# Nanobody substitutions against a plasmid stabilization system protein

An aspartate set among helical alanines was the most distinctive residue of this site, a negative charge on an otherwise nonpolar patch. It belonged to the target, a plasmid stabilization system protein from Acidobacteriota, and the binder was a nanobody (VHH). Every structure and outcome here came from computation, not from measurement.

Target sequence: MSQAYRLTAQAEADVAAIADFIAADSIDVALKVVLALEDTFVLVATQPGIGHAREDLTNRPLKFWSVYSYLVVYDPASEPLTVVAVLHGARDVANILKDI

Starting nanobody: QVQLQQSGGGLVQAGGSLRLSCAASGRTSSIKSVGWFRQAPGKEREFVGGIIVSVGWATYADSVRGRFTISRDDAKATVYLQMNSLKPEDTAVYYCATSSTRNPRPTAEEFDIWGQGTQVTVSS

Predicted starting complex, target first:
Amino acid sequence: MSQAYRLTAQAEADVAAIADFIAADSIDVALKVVLALEDTFVLVATQPGIGHAREDLTNRPLKFWSVYSYLVVYDPASEPLTVVAVLHGARDVANILKDI
Amino acid sequence: QVQLQQSGGGLVQAGGSLRLSCAASGRTSSIKSVGWFRQAPGKEREFVGGIIVSVGWATYADSVRGRFTISRDDAKATVYLQMNSLKPEDTAVYYCATSSTRNPRPTAEEFDIWGQGTQVTVSS
């Protein structure tokens, strides 16, 4: 089976930053979050249309899916399915997306 | 079955760099994490770093954090350990190992398949 998804360098860095931050307090919780993110990447890769468009956040053709307090940002038309970023929901998502 | 072939290693002066490789063959889709361990003469085998391959999240022992980096090439089914700013204390036999579990800081007992080991010697 070909790889269902690809992470951009930004998305990999986002996952690592999230996981490292949580792991400073609990590696078990960090691992749980990483596994949930991985499951979400597989989900959106298999069902690219399931996410939500957010014209209030970006005019790029990206879709969004929430897991815990995080937003998984992906390009539904990409092959393999490309995850562009993983953002904490409290951050200023619209401004962050302008820069990536 | 998974088989691991290590390469790299050798003798280097303190402050130098080496890159170790761990090439997997066989049922490589079963590999969920890869760990690097080392054992110096007369010491217990110690964790160096590990990676969850699906997302690329790596963790490191405190003694090597900031100097060592784990990366992977999925097309070659190979994991690398880039070792920079090497110290004589880094002298050891280095092993890669694989697990079907996703634990970036596993104990050696959680790994089933081990590479053959490669010597790294750092002279002062």

Residues were numbered sequentially along each chain, not by an antibody scheme. In the starting model, the binder's CDR2 laid W57 across target A16, A19, A23, A30 and V34, with a hydrogen bond to that aspartate, D20. Binder V55 rested against target V15 and F41, while binder S54 made a backbone hydrogen bond to target Y5 and also bonded to E38. From CDR3, R102 lay against target L35 and formed a salt bridge with E38, and R105 leaned on target I27. Framework residue R72 paired with target E12.

## 1. W57->Y/R105->S

Computed binding went down from the starting design with W57->Y/R105->S. The tyrosine kept the hydrogen bond to target D20 and the contacts with A16 and A19, but no longer reached A23, A30 or V34. In CDR3, the serine lost target I27. Both substitutions removed packing, so either could have been responsible. The starting design remained the running best.

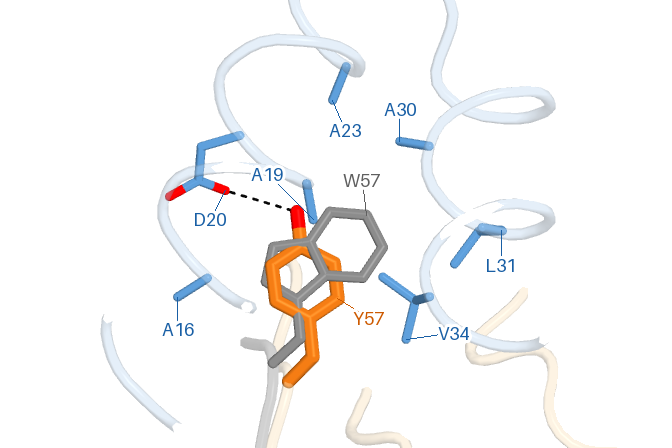
W57->Y near target A16, A19, D20 and V34, with the old side chain in gray, the new one in orange and target residues in blue. Only one of the repeated predictions is pictured each time, with dashes for its possible hydrogen bonds; the text goes by what most predictions agree on, which may be fewer bonds.

## 2. I52->T/S54->H

The CDR2 pair I52->T/S54->H was predicted to be harmful. Threonine gave up the isoleucine's light touch on target L31 and V34. Histidine lay against target Q3 and hydrogen-bonded to it, but lacked the serine's bonds to Y5 and E38. New contacts, from binder V55 to target L7 and from binder N103 to target L31, apparently did not compensate.

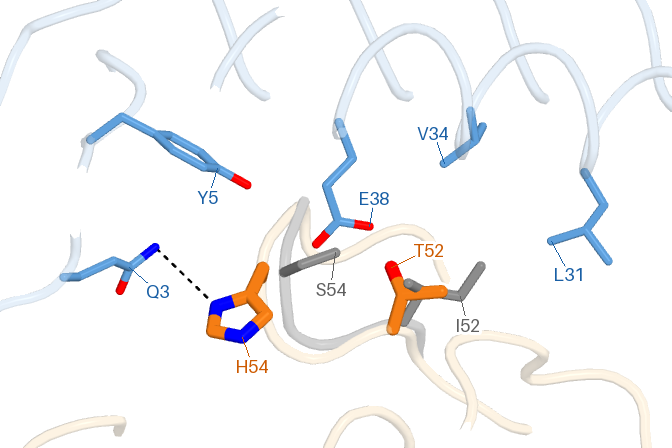
S54->H and I52->T beside target Q3, Y5, L31, V34 and E38.

## 3. V55->Y

With V55->Y, computed binding went down sharply. The tyrosine kept target V15, reached L7 and V34 and hydrogen-bonded to E38, but lost F41. Its binder neighbour S54 also came away from target Y5 and E38. The ring was probably too large for the space that valine filled, so that its new contacts came at the cost of displacing the loop.

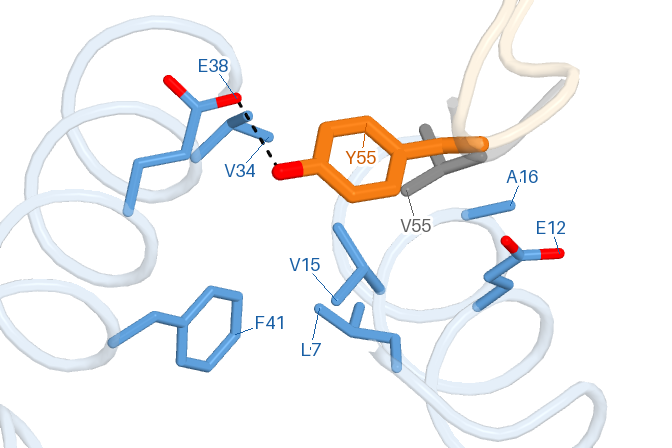
V55->Y among target L7, V15, V34, E38 and F41, with the old binder superimposed on the new pose.

## 4. R105->E

Reversing a CDR3 charge with R105->E was predicted to be harmless, leaving the running best in place. Glutamate rested on target I27 just as arginine had. Both side chains have a nonpolar stem that can lie against an isoleucine, which may explain why the charge at the tip mattered little in this design.

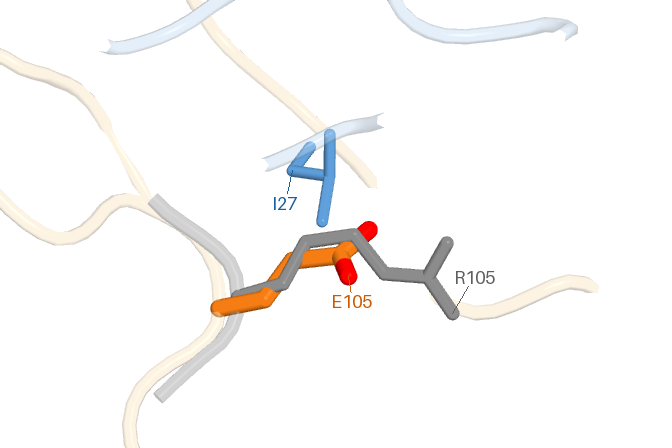
R105->E next to target I27.

## 5. R105->K

R105->K left computed binding about the same and was not carried forward. Lysine kept the positive charge but had no lasting contact with the target, while binder V55 picked up target E38 and binder N103 picked up target L31. Either the arginine's contact with target I27 was worth little, or these gains offset its loss.

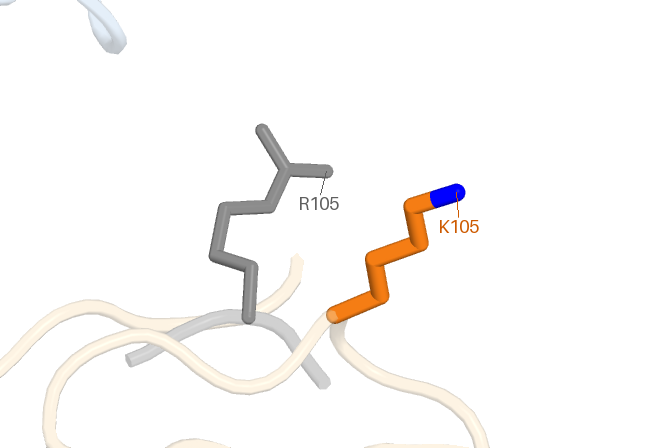
R105->K, with the old binder superimposed on the new pose and no target residue near enough to be drawn.

## 6. W57->F

On its own, W57->F was predicted to be harmful. Phenylalanine touched target A19, A30, L31 and V34 but missed A16 and A23, and it had no ring NH to donate to D20. Nearby, binder S54 lost its backbone bond to target Y5, and binder V55 exchanged target V15 for E38. An aromatic ring alone seemed insufficient at a site that offered both a broad nonpolar surface and a hydrogen-bond acceptor.

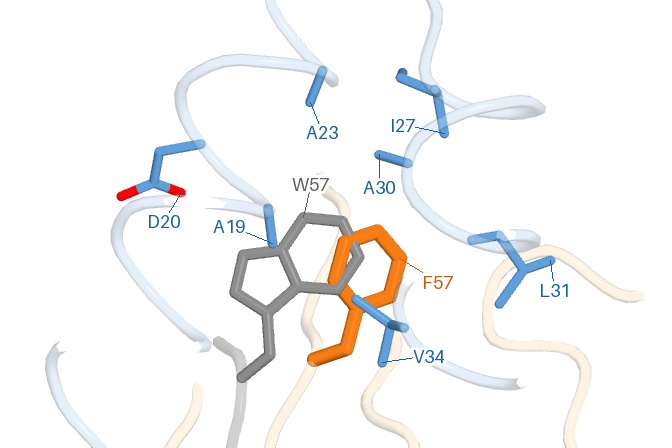
W57->F against target A19, D20, A23, A30, L31 and V34.

## 7. I52->L

Computed binding went up with I52->L, and this mutant became the running best. Isoleucine had grazed target L31 and V34, and leucine grazed V34, L35 and E38, a little farther along the helix. The clearer gains lay elsewhere, as binder W57 reached target I27 and binder N103 reached target L31. Leucine has the same size as isoleucine but branches farther from the backbone, which may have let the surrounding residues settle closer to the target.

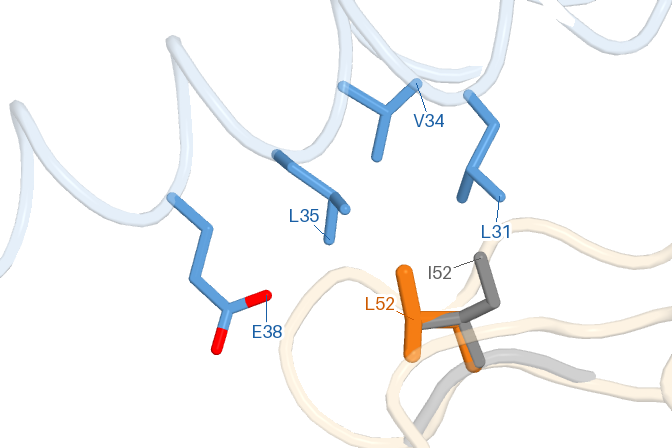
I52->L facing target L31, V34, L35 and E38.

## 8. W57->Y

W57->Y, made on the design carrying L52, brought computed binding down. Tyrosine held on to target A16, A19 and the hydrogen bond with D20, but lost I27, A30, L31 and V34. Binder P104 gained a contact with target L31. Unlike mutant 1, this one isolated the tyrosine, and it suggested that bonding to the aspartate could not replace the reach of tryptophan's fused rings.

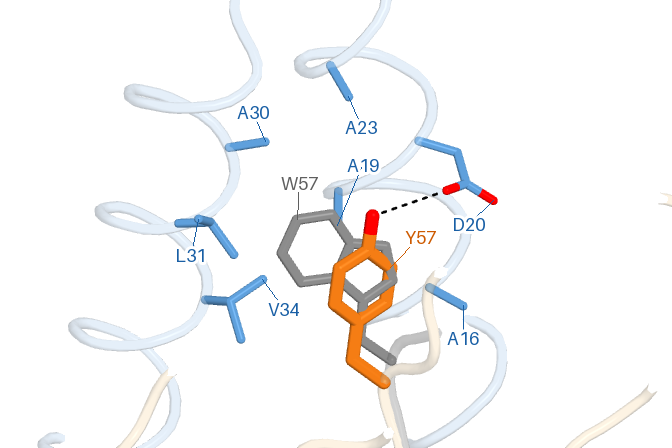
W57->Y with target A16, A19, D20, A30, L31 and V34.

## 9. V55->R

The substitution V55->R was predicted to be very harmful. Valine had nestled among target L7, V15 and F41, whereas the mutant could not be placed reliably, so its contacts were unknown. A long, charged side chain was presumably a poor match for this tight hydrophobic spot, despite the target glutamates nearby.

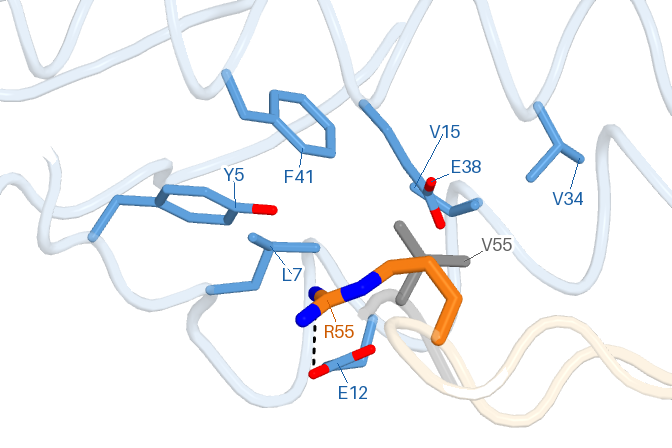
V55->R near target L7, E12, V15, E38 and F41.

## 10. L52->V/N103->Y

Computed binding went far down with L52->V/N103->Y. Valine lost the leucine's light contact with the target helix, while the CDR3 tyrosine extended the asparagine's contact with target L31 to V34 and L35. Binder V55 gained target V34, but binder R102 lost a salt bridge to target D39. The tyrosine may have disturbed the adjacent arginine, although its effect could not be separated from the shortening at position 52.

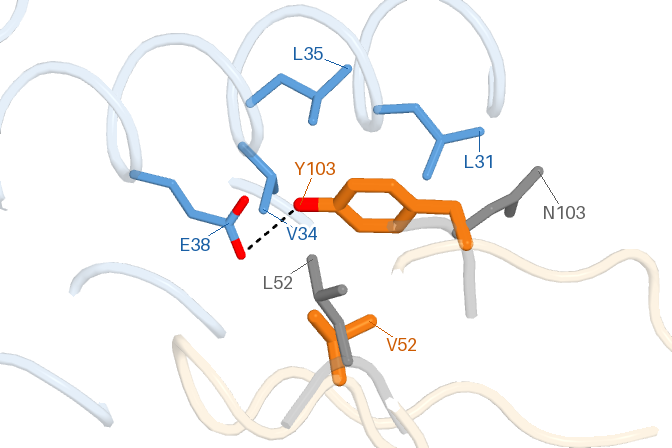
N103->Y and L52->V along target L31, V34, L35 and E38.

## 11. L52->G/N103->H

Together, L52->G/N103->H were predicted to be harmful. Glycine removed the side chain that had brushed target V34, L35 and E38. Histidine kept target L31, added L35 and hydrogen-bonded to E38. The gap left at binder position 52 may have outweighed those additions, but neither substitution was tested alone.

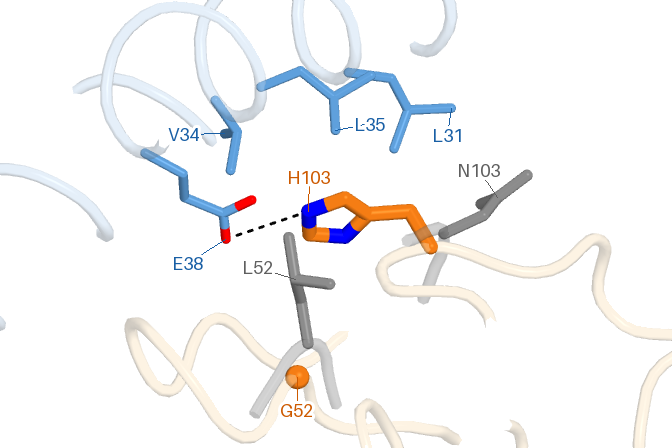
N103->H and L52->G opposite target L31, V34, L35 and E38.

## 12. L52->Q/V53->S

L52->Q/V53->S sent computed binding down. Of the leucine's target partners, glutamine kept only a faint contact with E38, and serine lost the valine's packing against target M1. Both substitutions made CDR2 more polar where it faced nonpolar side chains, a plausible cost that could not be assigned to either one.

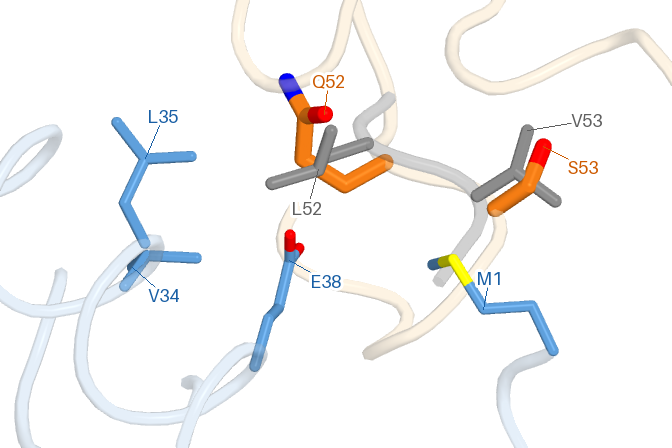
L52->Q and V53->S with target M1, V34, L35 and E38.

## 13. S54->G/T107->S

S54->G/T107->S was predicted to be helpful, and both substitutions joined L52 in the running best. Glycine kept the backbone bond to target Y5, but lacked the one that serine had by then made to Q3, as well as the serine's contact with E38. Binder position 107, in CDR3, had no stable target contact before or after. Binder V55 gained target V34, and binder N103 left target L31. These contacts did not readily explain the improvement, though glycine's backbone freedom may have eased the fit of CDR2.

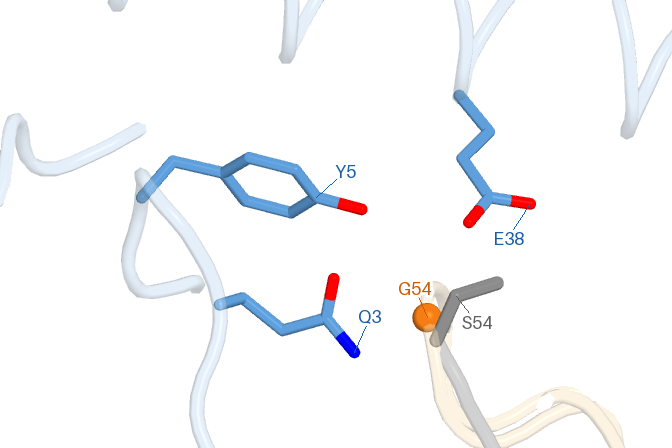
S54->G beside target Q3, Y5 and E38.

## 14. W57->K

Computed binding went down steeply with W57->K. In the running best, tryptophan covered target A19, A30, L31 and V34 and bonded to D20. With lysine, no trustworthy arrangement of the complex emerged. Lysine could in principle pair with the aspartate, but its thin, flexible chain probably could not cover the nonpolar surface around it.

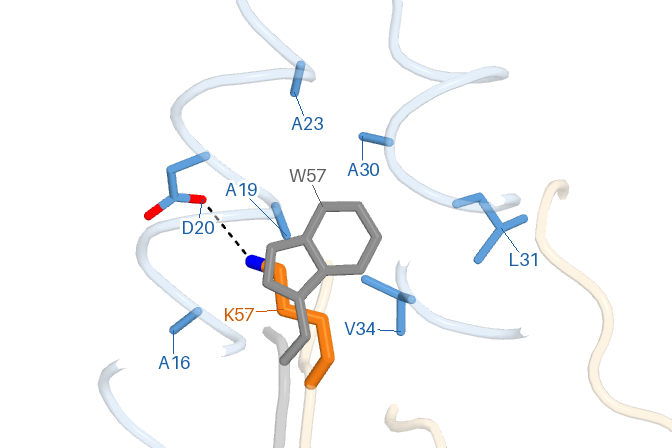
W57->K near target A19, D20, A30, L31 and V34.

## 15. T101->K/P104->L

The CDR3 pair T101->K/P104->L brought computed binding up and was carried into the running best. Position 101 had no persistent target contact with either side chain, and leucine only skimmed target L31, as proline had. Elsewhere, binder R105 moved from target I27 to a salt bridge with D28, and binder T59, in CDR2, took up the contact with target I27. The benefit therefore looked indirect, perhaps through a reshaped CDR3, and neither substitution could be credited alone.

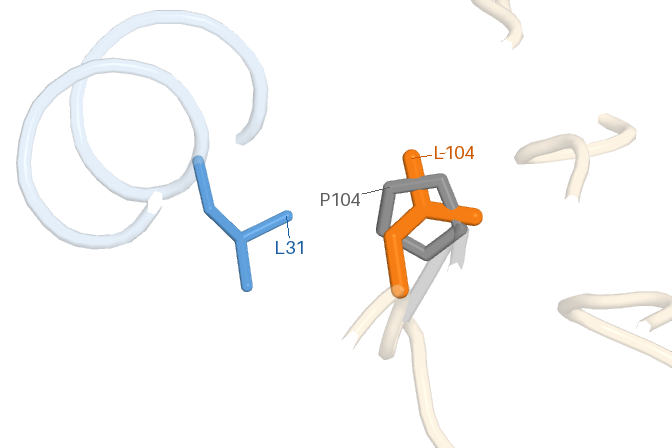
P104->L next to target L31.

## 16. G54->S

Restoring serine with G54->S was predicted to be harmful. In this background, both residues made backbone bonds to target Q3 and Y5, and serine added packing and a hydrogen bond with E38. However, binder V55 traded target E38 for L7, and binder T59 lost target I27. This reversal isolated position 54 and supported a role for glycine in the gain of mutant 13. The fit of the whole loop seemed to matter more than an extra hydrogen bond.

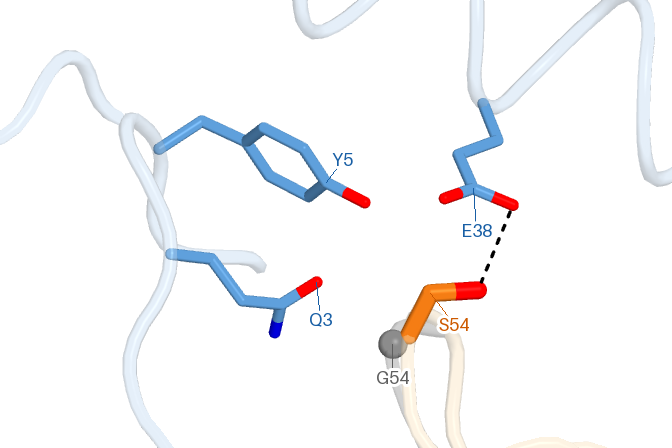
G54->S with target Q3, Y5 and E38.

## 17. L52->A/N103->A

A large drop in computed binding followed L52->A/N103->A. Leucine had lightly touched target L31, V34 and L35, while alanine brushed only V34. Position 103 had no regular target partner in either form. Binder L104 settled onto target L31, and binder T59 left target I27. Such modest changes hardly explained the size of the drop, so one or both residues may have been supporting the binder's own loops.

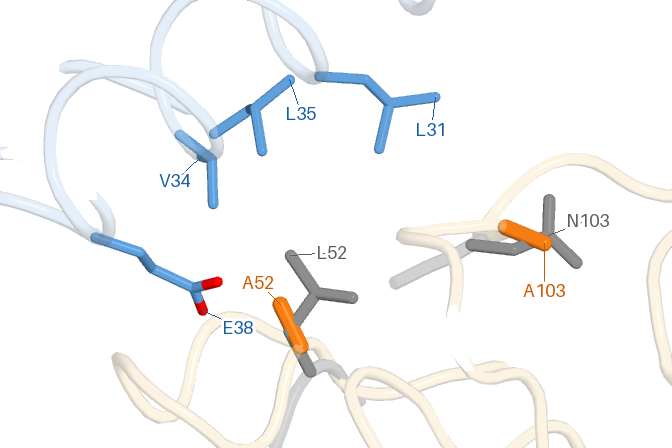
L52->A and N103->A facing target L31, V34, L35 and E38.

## 18. W57->N

W57->N was predicted to be severely harmful. Tryptophan had spanned target A16, A19, A23, I27, A30 and V34 while bonding to D20, and the asparagine mutant gave no dependable model of the complex. An amide can donate a hydrogen bond, but this one was probably too short and too polar to stand in for the indole ring.

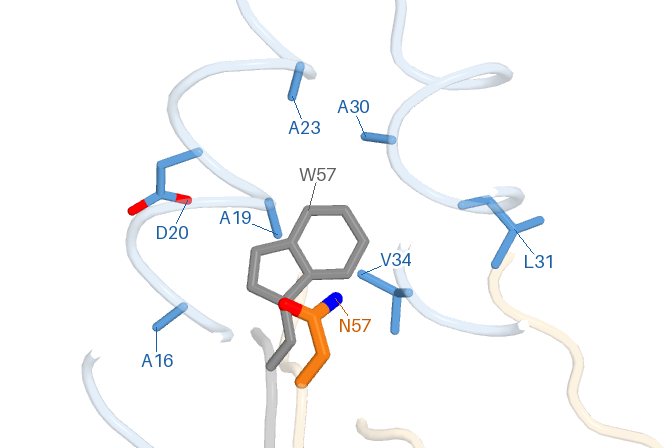
W57->N among target A16, A19, D20, A23, A30 and V34.

## 19. V55->I

With V55->I, computed binding went down and the running best stood. Isoleucine kept the valine's contacts with target V15, V34, E38 and F41 and added a backbone hydrogen bond to E38. The losses lay farther away: binder I31 left target M1, binder W57 left target A16, and binder R72 lost its salt bridge with target E12. Even one extra carbon at this position may have been enough to shift the binder.

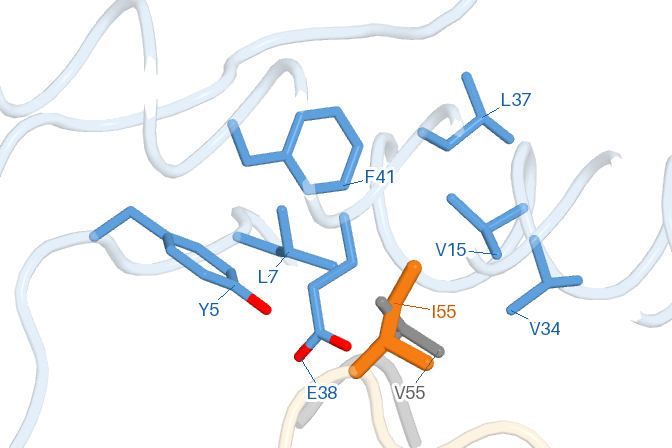
V55->I surrounded by target L7, V15, V34, E38 and F41.

## The final design and what this target wanted

The best design overall was mutant 15, which carried I52->L/S54->G/T101->K/P104->L/T107->S. Its computed binding was far above that of the start, and its interface was predicted with confidence.

Final nanobody: QVQLQQSGGGLVQAGGSLRLSCAASGRTSSIKSVGWFRQAPGKEREFVGGILVGVGWATYADSVRGRFTISRDDAKATVYLQMNSLKPEDTAVYYCATSSKRNLRPSAEEFDIWGQGTQVTVSS

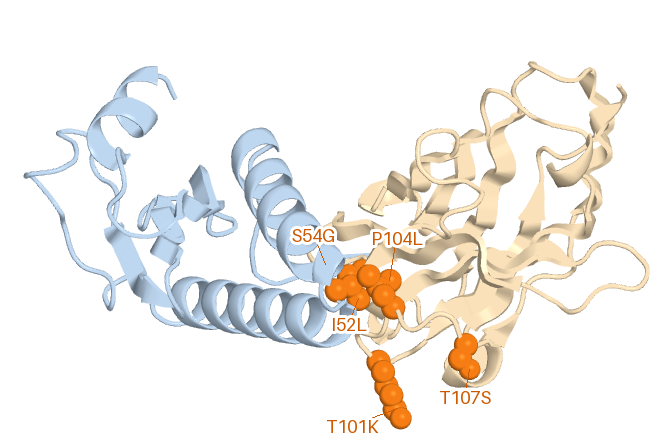
The whole final complex, with the target in pale blue, the binder in pale orange and the side chains that differ from the start as orange spheres.

The predictions favored an interface carried by CDR2. Binder position 57 needed tryptophan, the only residue tried that both spanned the target's alanine-rich surface and bonded to D20. Position 55 did best with a small hydrophobic valine against target V15 and F41. Glycine was preferred at position 54, where the backbone bonded to target Q3 and Y5. Leucine was preferred at position 52 despite its light contacts, and every smaller or more polar replacement fared worse, though always alongside another substitution.

Around this core, binder R72 formed a salt bridge with target E12, binder R102 with target E38 and D39, and binder R105 with target D28. Of these arginines only R105 was varied, and it tolerated lysine or glutamate in the starting design, before its salt bridge had formed. Binder I31, V53 and D74 gathered around target M1, and binder T59 rested on target I27.

The predictions argued against shrinking binder W57, enlarging V55 or putting a charge at either position. They also gave little reason to chase added contacts for their own sake, since several mutants gained a hydrogen bond or extra packing while computed binding went down. The favored designs left W57 and V55 intact and adjusted the loops around them.